# Fitting a nanobody to a DUF930 protein

This site poses a mixed chemical problem: a binder must cover exposed leucines and a tryptophan while also satisfying acidic side chains, basic side chains and bare loop backbone. The target is a DUF930 domain-containing protein from Hyphomicrobiales, possibly just one domain of it. Every structure and binding outcome here is computed rather than measured.

Target sequence: MRRLACALALLLSSAPCSAADAGLAASLRRLEPETRFHQLCDIETMRRIQEEGGPLKPDRMVMDAIRPATATGDTLSGSGAAIRSGGKWYRLAFSCRATGDRMRVLALTYRVGAAIPQKDWESYGLWR

Starting nanobody: QVQLQESGGGLVQAGGSLRLSCATSTHLPPDMNYAWFRQAPGKEREFVAVLRPRRPRTDYANSVKNRFTISRDNAKNTVYLQMNSLKPEDTAVYYCAAGPGGLLLLGGWPKSNWGQGTQVTVSS

This is the structural model for those sequences.
């Protein structure tokens, strides 16, 4: 009886989460390391903001909307980033340290700021 | 509706070159990003190159770095993919896509913003 219950639970545990993680890793590995670094940090920053449990559910990030981002060694940081949530753009500052192969984030801090007025979106390269 | 049309595909011997074109019949915002993707038989569509006009930047898949060049002619509303030193593994249907800023690998390119594709075949 216990063996049948474990078999059913194992079938359910093959859910898309594992396939999505494998697909993301494959996609990242196909990128040049610098591009991979940028995409990894964008994805992880949005994921952590969503996991924070607040009202923001980001679906886009532009790491250099207001000011350029800077890579120094294994750390990519920016004080002029933006994230989109619920059809609005918000200021964002972040610092993202990754492994040398740019496949994993080792440390990440971020601060979400004020909404960016829509009149400024075009000049920052931000679109609805 | 964004209308994109790829052209320039064909049959070429390994080591050869092709230039793909992606034209739009509609004016797009000047900060629109353009990308090329490709799909070989039995494989998922994969990223090839992207042109981001703001803080101008181009990015490439590892497999095509230093062989392919993406560029844009604003006067003609056309994006190009110059493909040099072609290999049999470059054989695929090549798709042009357009998208706004903030694009991610995961769903950053809506399917309504793609062309119909152009076949590139590289013989050994």
């Amino acid at each position: 009886m216990r063996r049948l219950a474990c078999a059913l639970a194992l079938l359910l545990s093959s859910a898309p989460c594992s396939a999505a993680d494998a697909g993301l890793a494959a996609s990242l590995r196909r990128l040049e390391p610098e591009t991979r670094f940028h995409q990894l940090c964008d994805i992880e920053t949005m994921r952590r903001i969503q996991e924070e449990g607040g009202p923001l559910k980001p679906d886009r990030m532009v790491m250099d909307a207001i000011r350029p981002a800077t890579a120094t060694g294994d750390t990519l940081s920016g004080s002029g980033a933006a994230i989109r949530s619920g059809g609005k753009w918000y200021r964002l500052a972040f610092s993202c340290r990754a492994t040398g192969d740019r496949m994993r984030v080792l440390a990440l801090t971020y601060r979400v700021g004020a909404a960016i007025p829509q009149k400024d979106w075009e000049s920052y390269g931000l679109w609805r | 509706q964004v209308q994109l049309q790829e052209s320039g595909g064909g049959l070429v011997q390994a080591g050869g070159s092709l230039r793909l074109s992606c034209a739009t019949s509609t004016h797009l915002p000047p900060d629109m990003n353009y990308a090329w993707f490709r799909q070989a038989p039995g494989k998922e569509r994969e990223f090839v190159a992207v042109l981001r006009p703001r803080r101008p930047r181009t990015d490439y898949a590892n497999s095509v770095k230093n062989r392919f060049t993406i560029s844009r002619d604003n006067a003609k509303n056309t994006v190009y993919l110059q493909m040099n030193s072609l290999k049999p593994e470059d054989t695929a249907v090549y798709y042009c896509a357009a998208g706004p800023g903030g694009l991610l690998l995961l769903g950053g390119w809506p399917k309504s913003n793609w062309g119909q594709g152009t076949q590139v075949t590289v013989s050994s």

Numbering runs sequentially along each chain, without an antibody scheme. Edits are always to the binder, whose three binding loops are CDR1, CDR2 and CDR3. Each variant is compared with its parent, the best design so far.

## CDR2 and CDR3 against the target's loops and helices

Q: What happens with R54→Y + G101→S?

A: Computed binding goes down sharply. In the parent, R54 of CDR2 hydrogen-bonds to the backbone of target A65, S123 and Y124, while G101 of CDR3 only grazes target V62, W89 and G125. Tyrosine lacks arginine's fan of hydrogen-bond donors, but the variant has no reliable pose, and neither edit can be blamed alone.

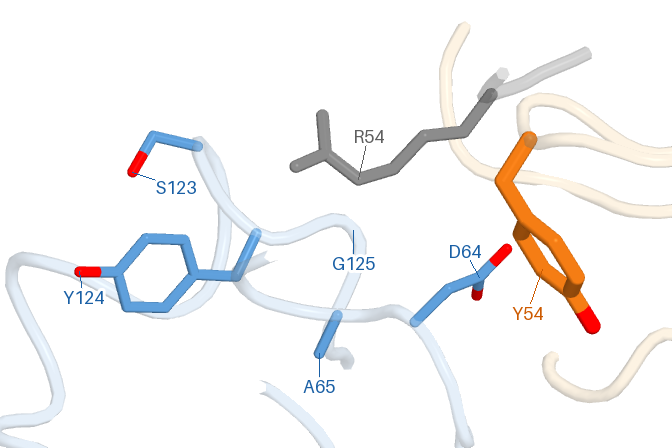
R54→Y laid onto the parent's pose, with the old side chain gray, the new one orange and target A65, S123 and Y124 blue. Only one of the repeated predictions is pictured each time, with dashes for its possible hydrogen bonds; the discussion ignores those that don't recur across predictions.

Q: How does G102→M fare in CDR3?

A: It ranks far lower. The glycine lies lightly against target strand residues M61 and V62. There may be no room for a long side chain, or the loop may need glycine's flexibility; the variant's placement is too uncertain to tell.

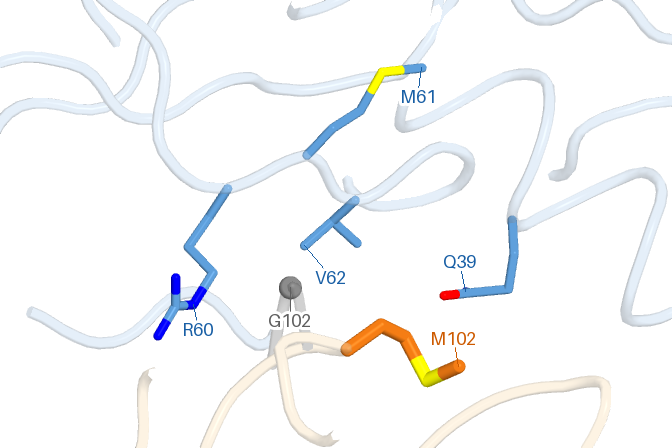
G102→M laid onto the parent's pose, near target Q39, R60, M61 and V62.

Q: What does L105→M do?

A: It is predicted to be damaging. L105 rests against target S27 and Q39, and its backbone hydrogen-bonds to Q39. Methionine is also nonpolar, but unbranched and more flexible, so it may fit less snugly. No dependable pose is available to check this.

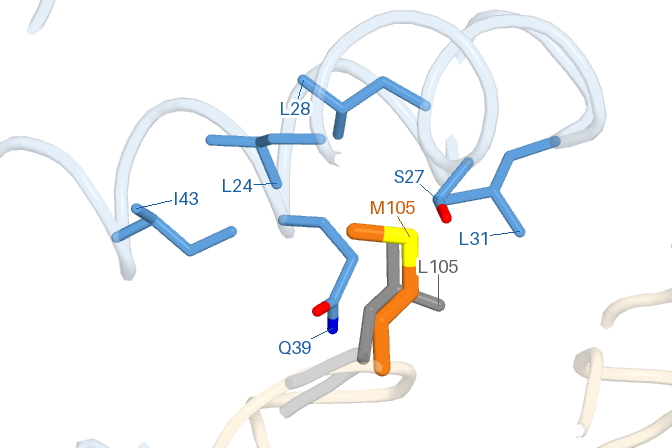
L105→M among target L24, S27, L28, L31, Q39 and I43.

Q: And R57→L, in CDR2?

A: This variant is far inferior by the score. R57 forms a salt bridge with target E34, which leucine cannot make. Leaving that acid without a partner is a plausible cause, though the new complex is poorly defined.

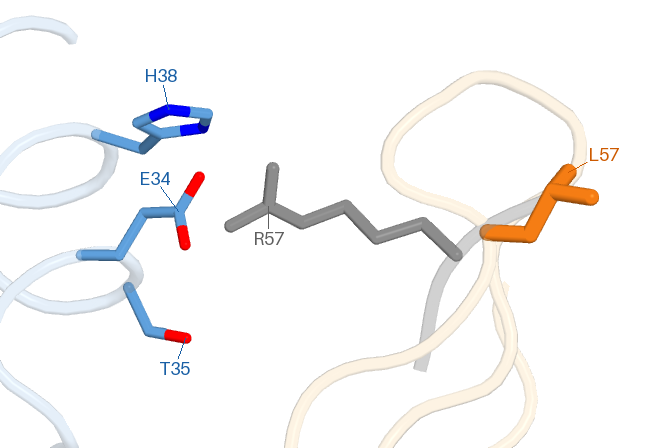
R57→L beside target E34, T35 and H38.

## Charges along the interface

Q: What follows from the CDR3 charge reversal K111→E?

A: Computed binding goes up, and this variant becomes the parent. The lysine has no lasting target contact, whereas glutamate forms salt bridges with target R60 and R84. An acid appears to suit this basic patch, even though binder N62 loses a hydrogen bond to the backbone of target L31.

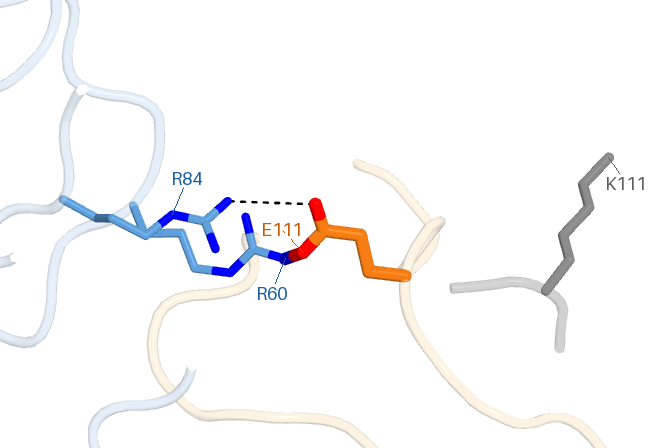
K111→E near target R60 and R84, with the old binder laid onto the new pose.

Q: How does L103→R compare?

A: It ranks much lower. L103 lies against target R60, so the edit would bring two positive charges together. Repulsion is a reasonable inference, although the variant cannot be placed with confidence.

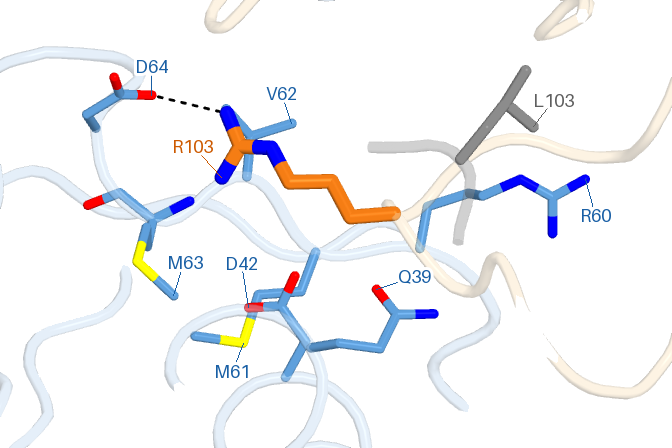
L103→R near target Q39, D42, R60 and V62.

Q: What about D59→E + L104→R?

A: The pair is predicted to be severely damaging. Binder D59 hydrogen-bonds to target T35, and L104 sits against target I43 and M46. One edit lengthens a polar side chain and the other brings charge to a nonpolar contact. No trustworthy pose emerges, and either could be responsible.

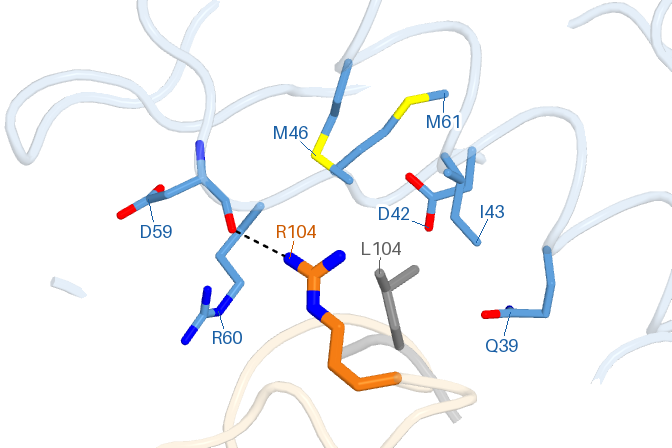
L104→R from the double edit, near target Q39, D42, I43 and M46.

Q: What does L104→R do alone?

A: Computed binding again goes down steeply. This edit is sufficient for a large loss, probably because arginine is a poor partner for target I43 and M46, though the pose remains uncertain. The separate effect of D59→E stays unknown.

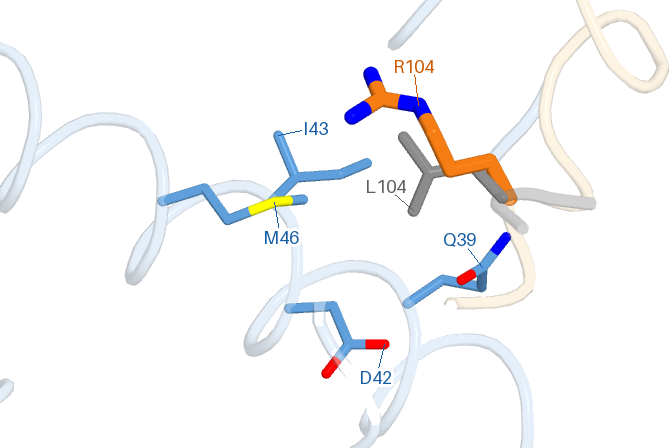
L104→R beside target Q39, D42, I43 and M46.

Q: What is the effect of R54→A?

A: The variant is far inferior by the score. Alanine's methyl group cannot reproduce arginine's hydrogen bonds to the backbone of target A65 and S123, and offers little surface to Y124. Although no clear pose results, this single edit suggests that R54 is an anchor.

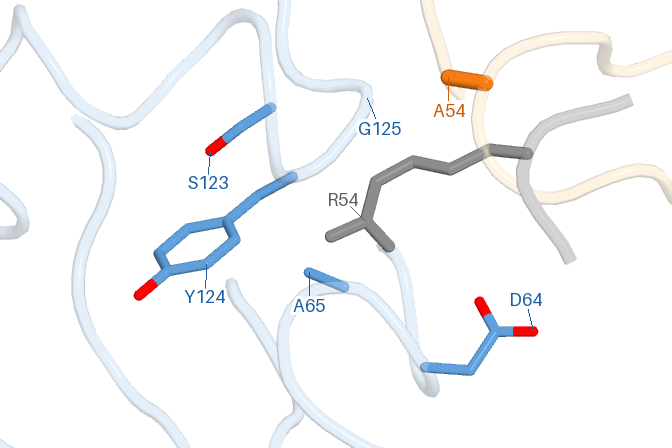
R54→A near target A65, S123 and Y124.

Q: Where does R57→K rank?

A: Far lower than the parent. Lysine keeps the charge but loses the salt bridge to target E34 and finds no stable replacement. Nearby, binder R55 loses its hydrogen bonds to the backbone of target D64 and I66. New contacts elsewhere, including binder P56 against target H38, apparently do not compensate. Arginine's reach and shape may matter as well as its charge.

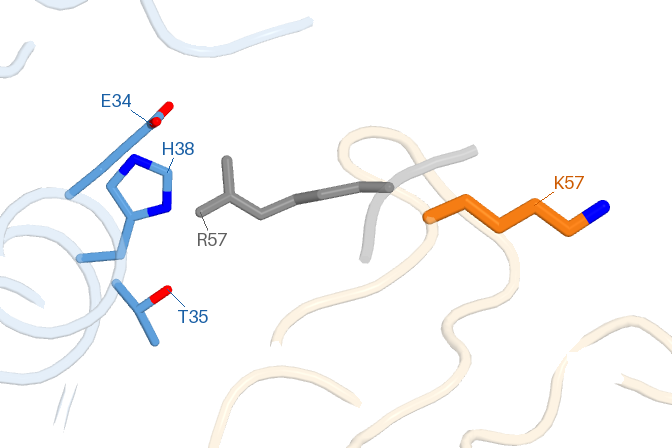
R57→K beside target E34, T35 and H38.

## The nonpolar helix faces and target W127

Q: What happens with L104→I?

A: Computed binding goes down. The residue trades its contacts with target I43 and M46 for packing and a backbone hydrogen bond at Q39. Binder L103 picks up target M46 and L105 picks up L28, while R57 loses its bridge to E34 and L106 leaves S27. Branching closer to the backbone may seat the loop less favorably.

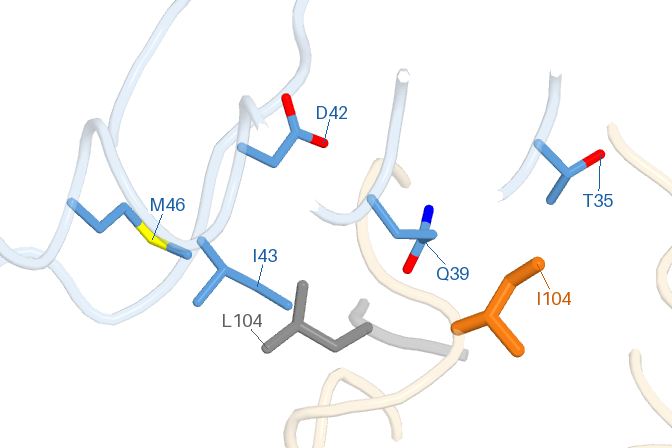
L104→I near target Q39, I43 and M46.

Q: How does G101→P + L106→F fare?

A: The pair is predicted to be advantageous, and both edits are carried forward. L106 touches target S27, L28 and L31; phenylalanine keeps these and also reaches L24 and I43. P101 rests on target W127, and its backbone hydrogen-bonds to R60. Fuller nonpolar coverage and a stiffer loop could both help, but their shares cannot be separated. The gain comes despite lost contacts, including the bridge from binder R57 to target E34, so that bridge alone may not explain R57's importance.

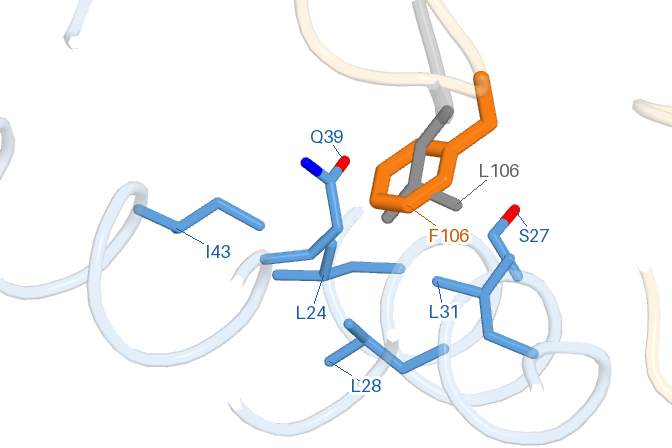
L106→F among target L24, S27, L28, L31 and I43.

Q: What does M32→T do in CDR1?

A: The variant is superior by the score and becomes the parent. Both side chains lie against target W127. Binder N62 gains packing with target R30, while P101 loses its hydrogen bond to R60. These shifts do not clearly explain the gain.

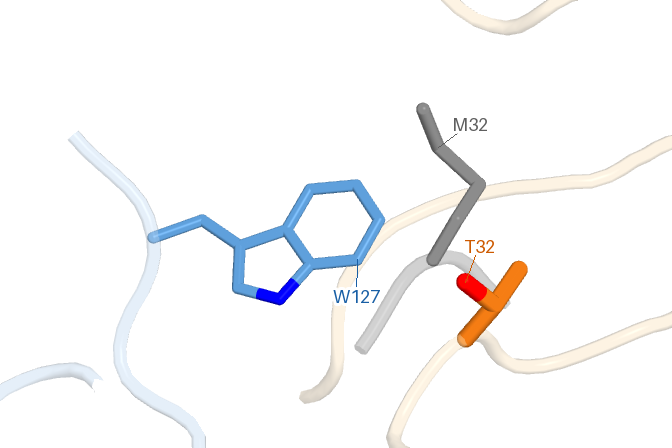
M32→T beside target W127.

Q: And G99→T, in CDR3?

A: It ranks lower. Glycine and threonine both merely brush target W127, so the contacts offer no explanation. A branched residue might strain a loop shape that glycine allows.

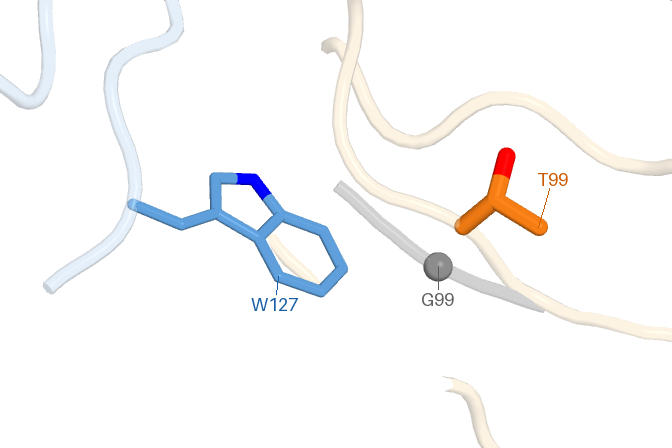
G99→T near target W127.

## The CDR3 rim and the target's C-terminal segment

Q: What is the effect of G107→S?

A: It is predicted to be tolerated, ranking about level with the parent, which is retained. Neither residue keeps contact with the target, consistent with a small edit making little difference.

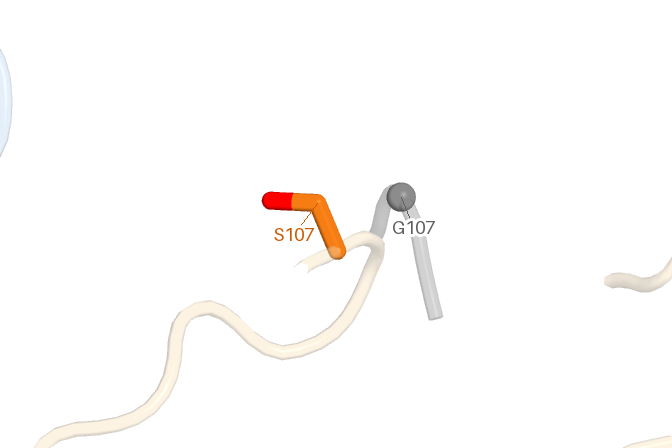
G107→S, with no target residue close enough to draw.

Q: How does P53→W + R54→K compare?

A: Computed binding goes down. Position 53 has no persistent target contact before or after. R54 hydrogen-bonds to the backbone of target A65, S123 and Y124 and lies against Y124 and G125, whereas lysine keeps only the bond to S123. Binder R55 also loses packing with target D64 and P68. The thinner network is a likely cause, though replacing the proline may contribute.

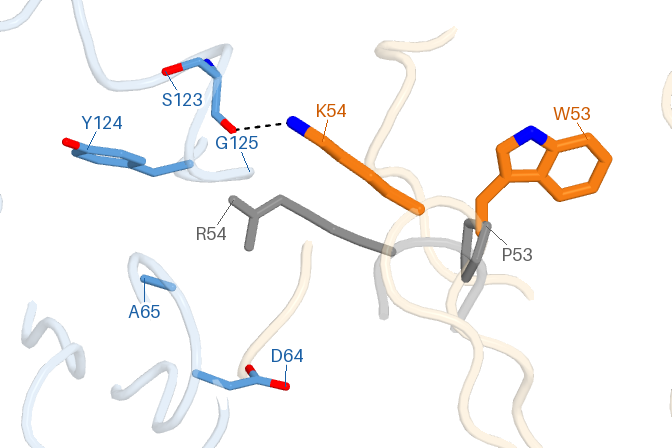
P53→W + R54→K near target D64, A65, S123, Y124 and G125.

Q: What follows from P101→Q?

A: Computed binding is essentially unchanged, and the parent stays. Glutamine keeps the contact with target V62 but exchanges packing on W127 for hydrogen bonds to the backbone of Y124 and G125. The trade appears roughly even.

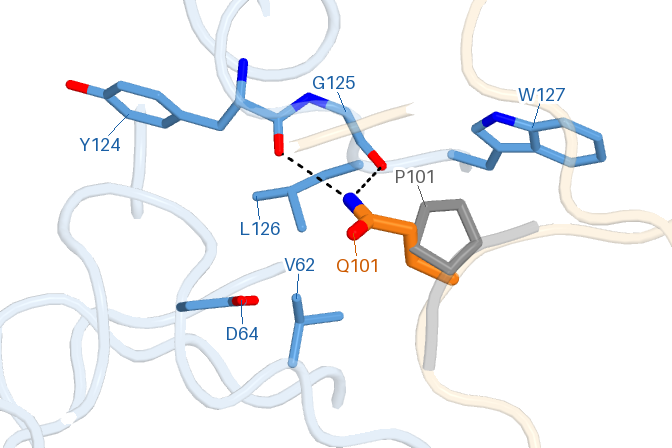
P101→Q near target V62, Y124, G125 and W127.

## The whole interface

The best design carries M32→T + G101→P + L106→F + K111→E. It ranks far higher than the starting nanobody, and its interface is predicted with confidence.

Final sequence: QVQLQESGGGLVQAGGSLRLSCATSTHLPPDTNYAWFRQAPGKEREFVAVLRPRRPRTDYANSVKNRFTISRDNAKNTVYLQMNSLKPEDTAVYYCAAGPPGLLLFGGWPESNWGQGTQVTVSS

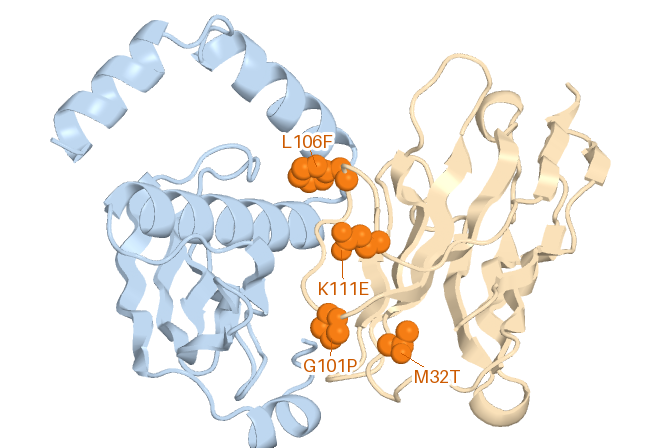
The final complex, with the target pale blue, the binder pale orange and side chains that differ from the start as orange spheres.

On the polar side, the predictions favor arginine at binder positions 54 and 57, the first for the backbone of target A65, S123 and Y124, the second for E34 and H38. Variants with lysine at either position rank lower. Binder R55, D59 and N62 add hydrogen bonds, though none is edited alone.

On the nonpolar side, they favor leucines at binder positions 103 to 105 and, as a pair with P101, a phenylalanine at 106 spanning target L24, L28, L31 and I43. Position 101 also accepts glutamine, and threonine is preferred to methionine at 32, beside target W127. Glutamate is preferred to lysine at 111, although its salt bridges to target R60 and R84 are not among the final model's main contacts.

The predictions argue against arginine at 103 or 104, bulkier replacements for G99 and G102, and assuming that a similar side chain will do: even isoleucine at 104 or methionine at 105 lowers computed binding.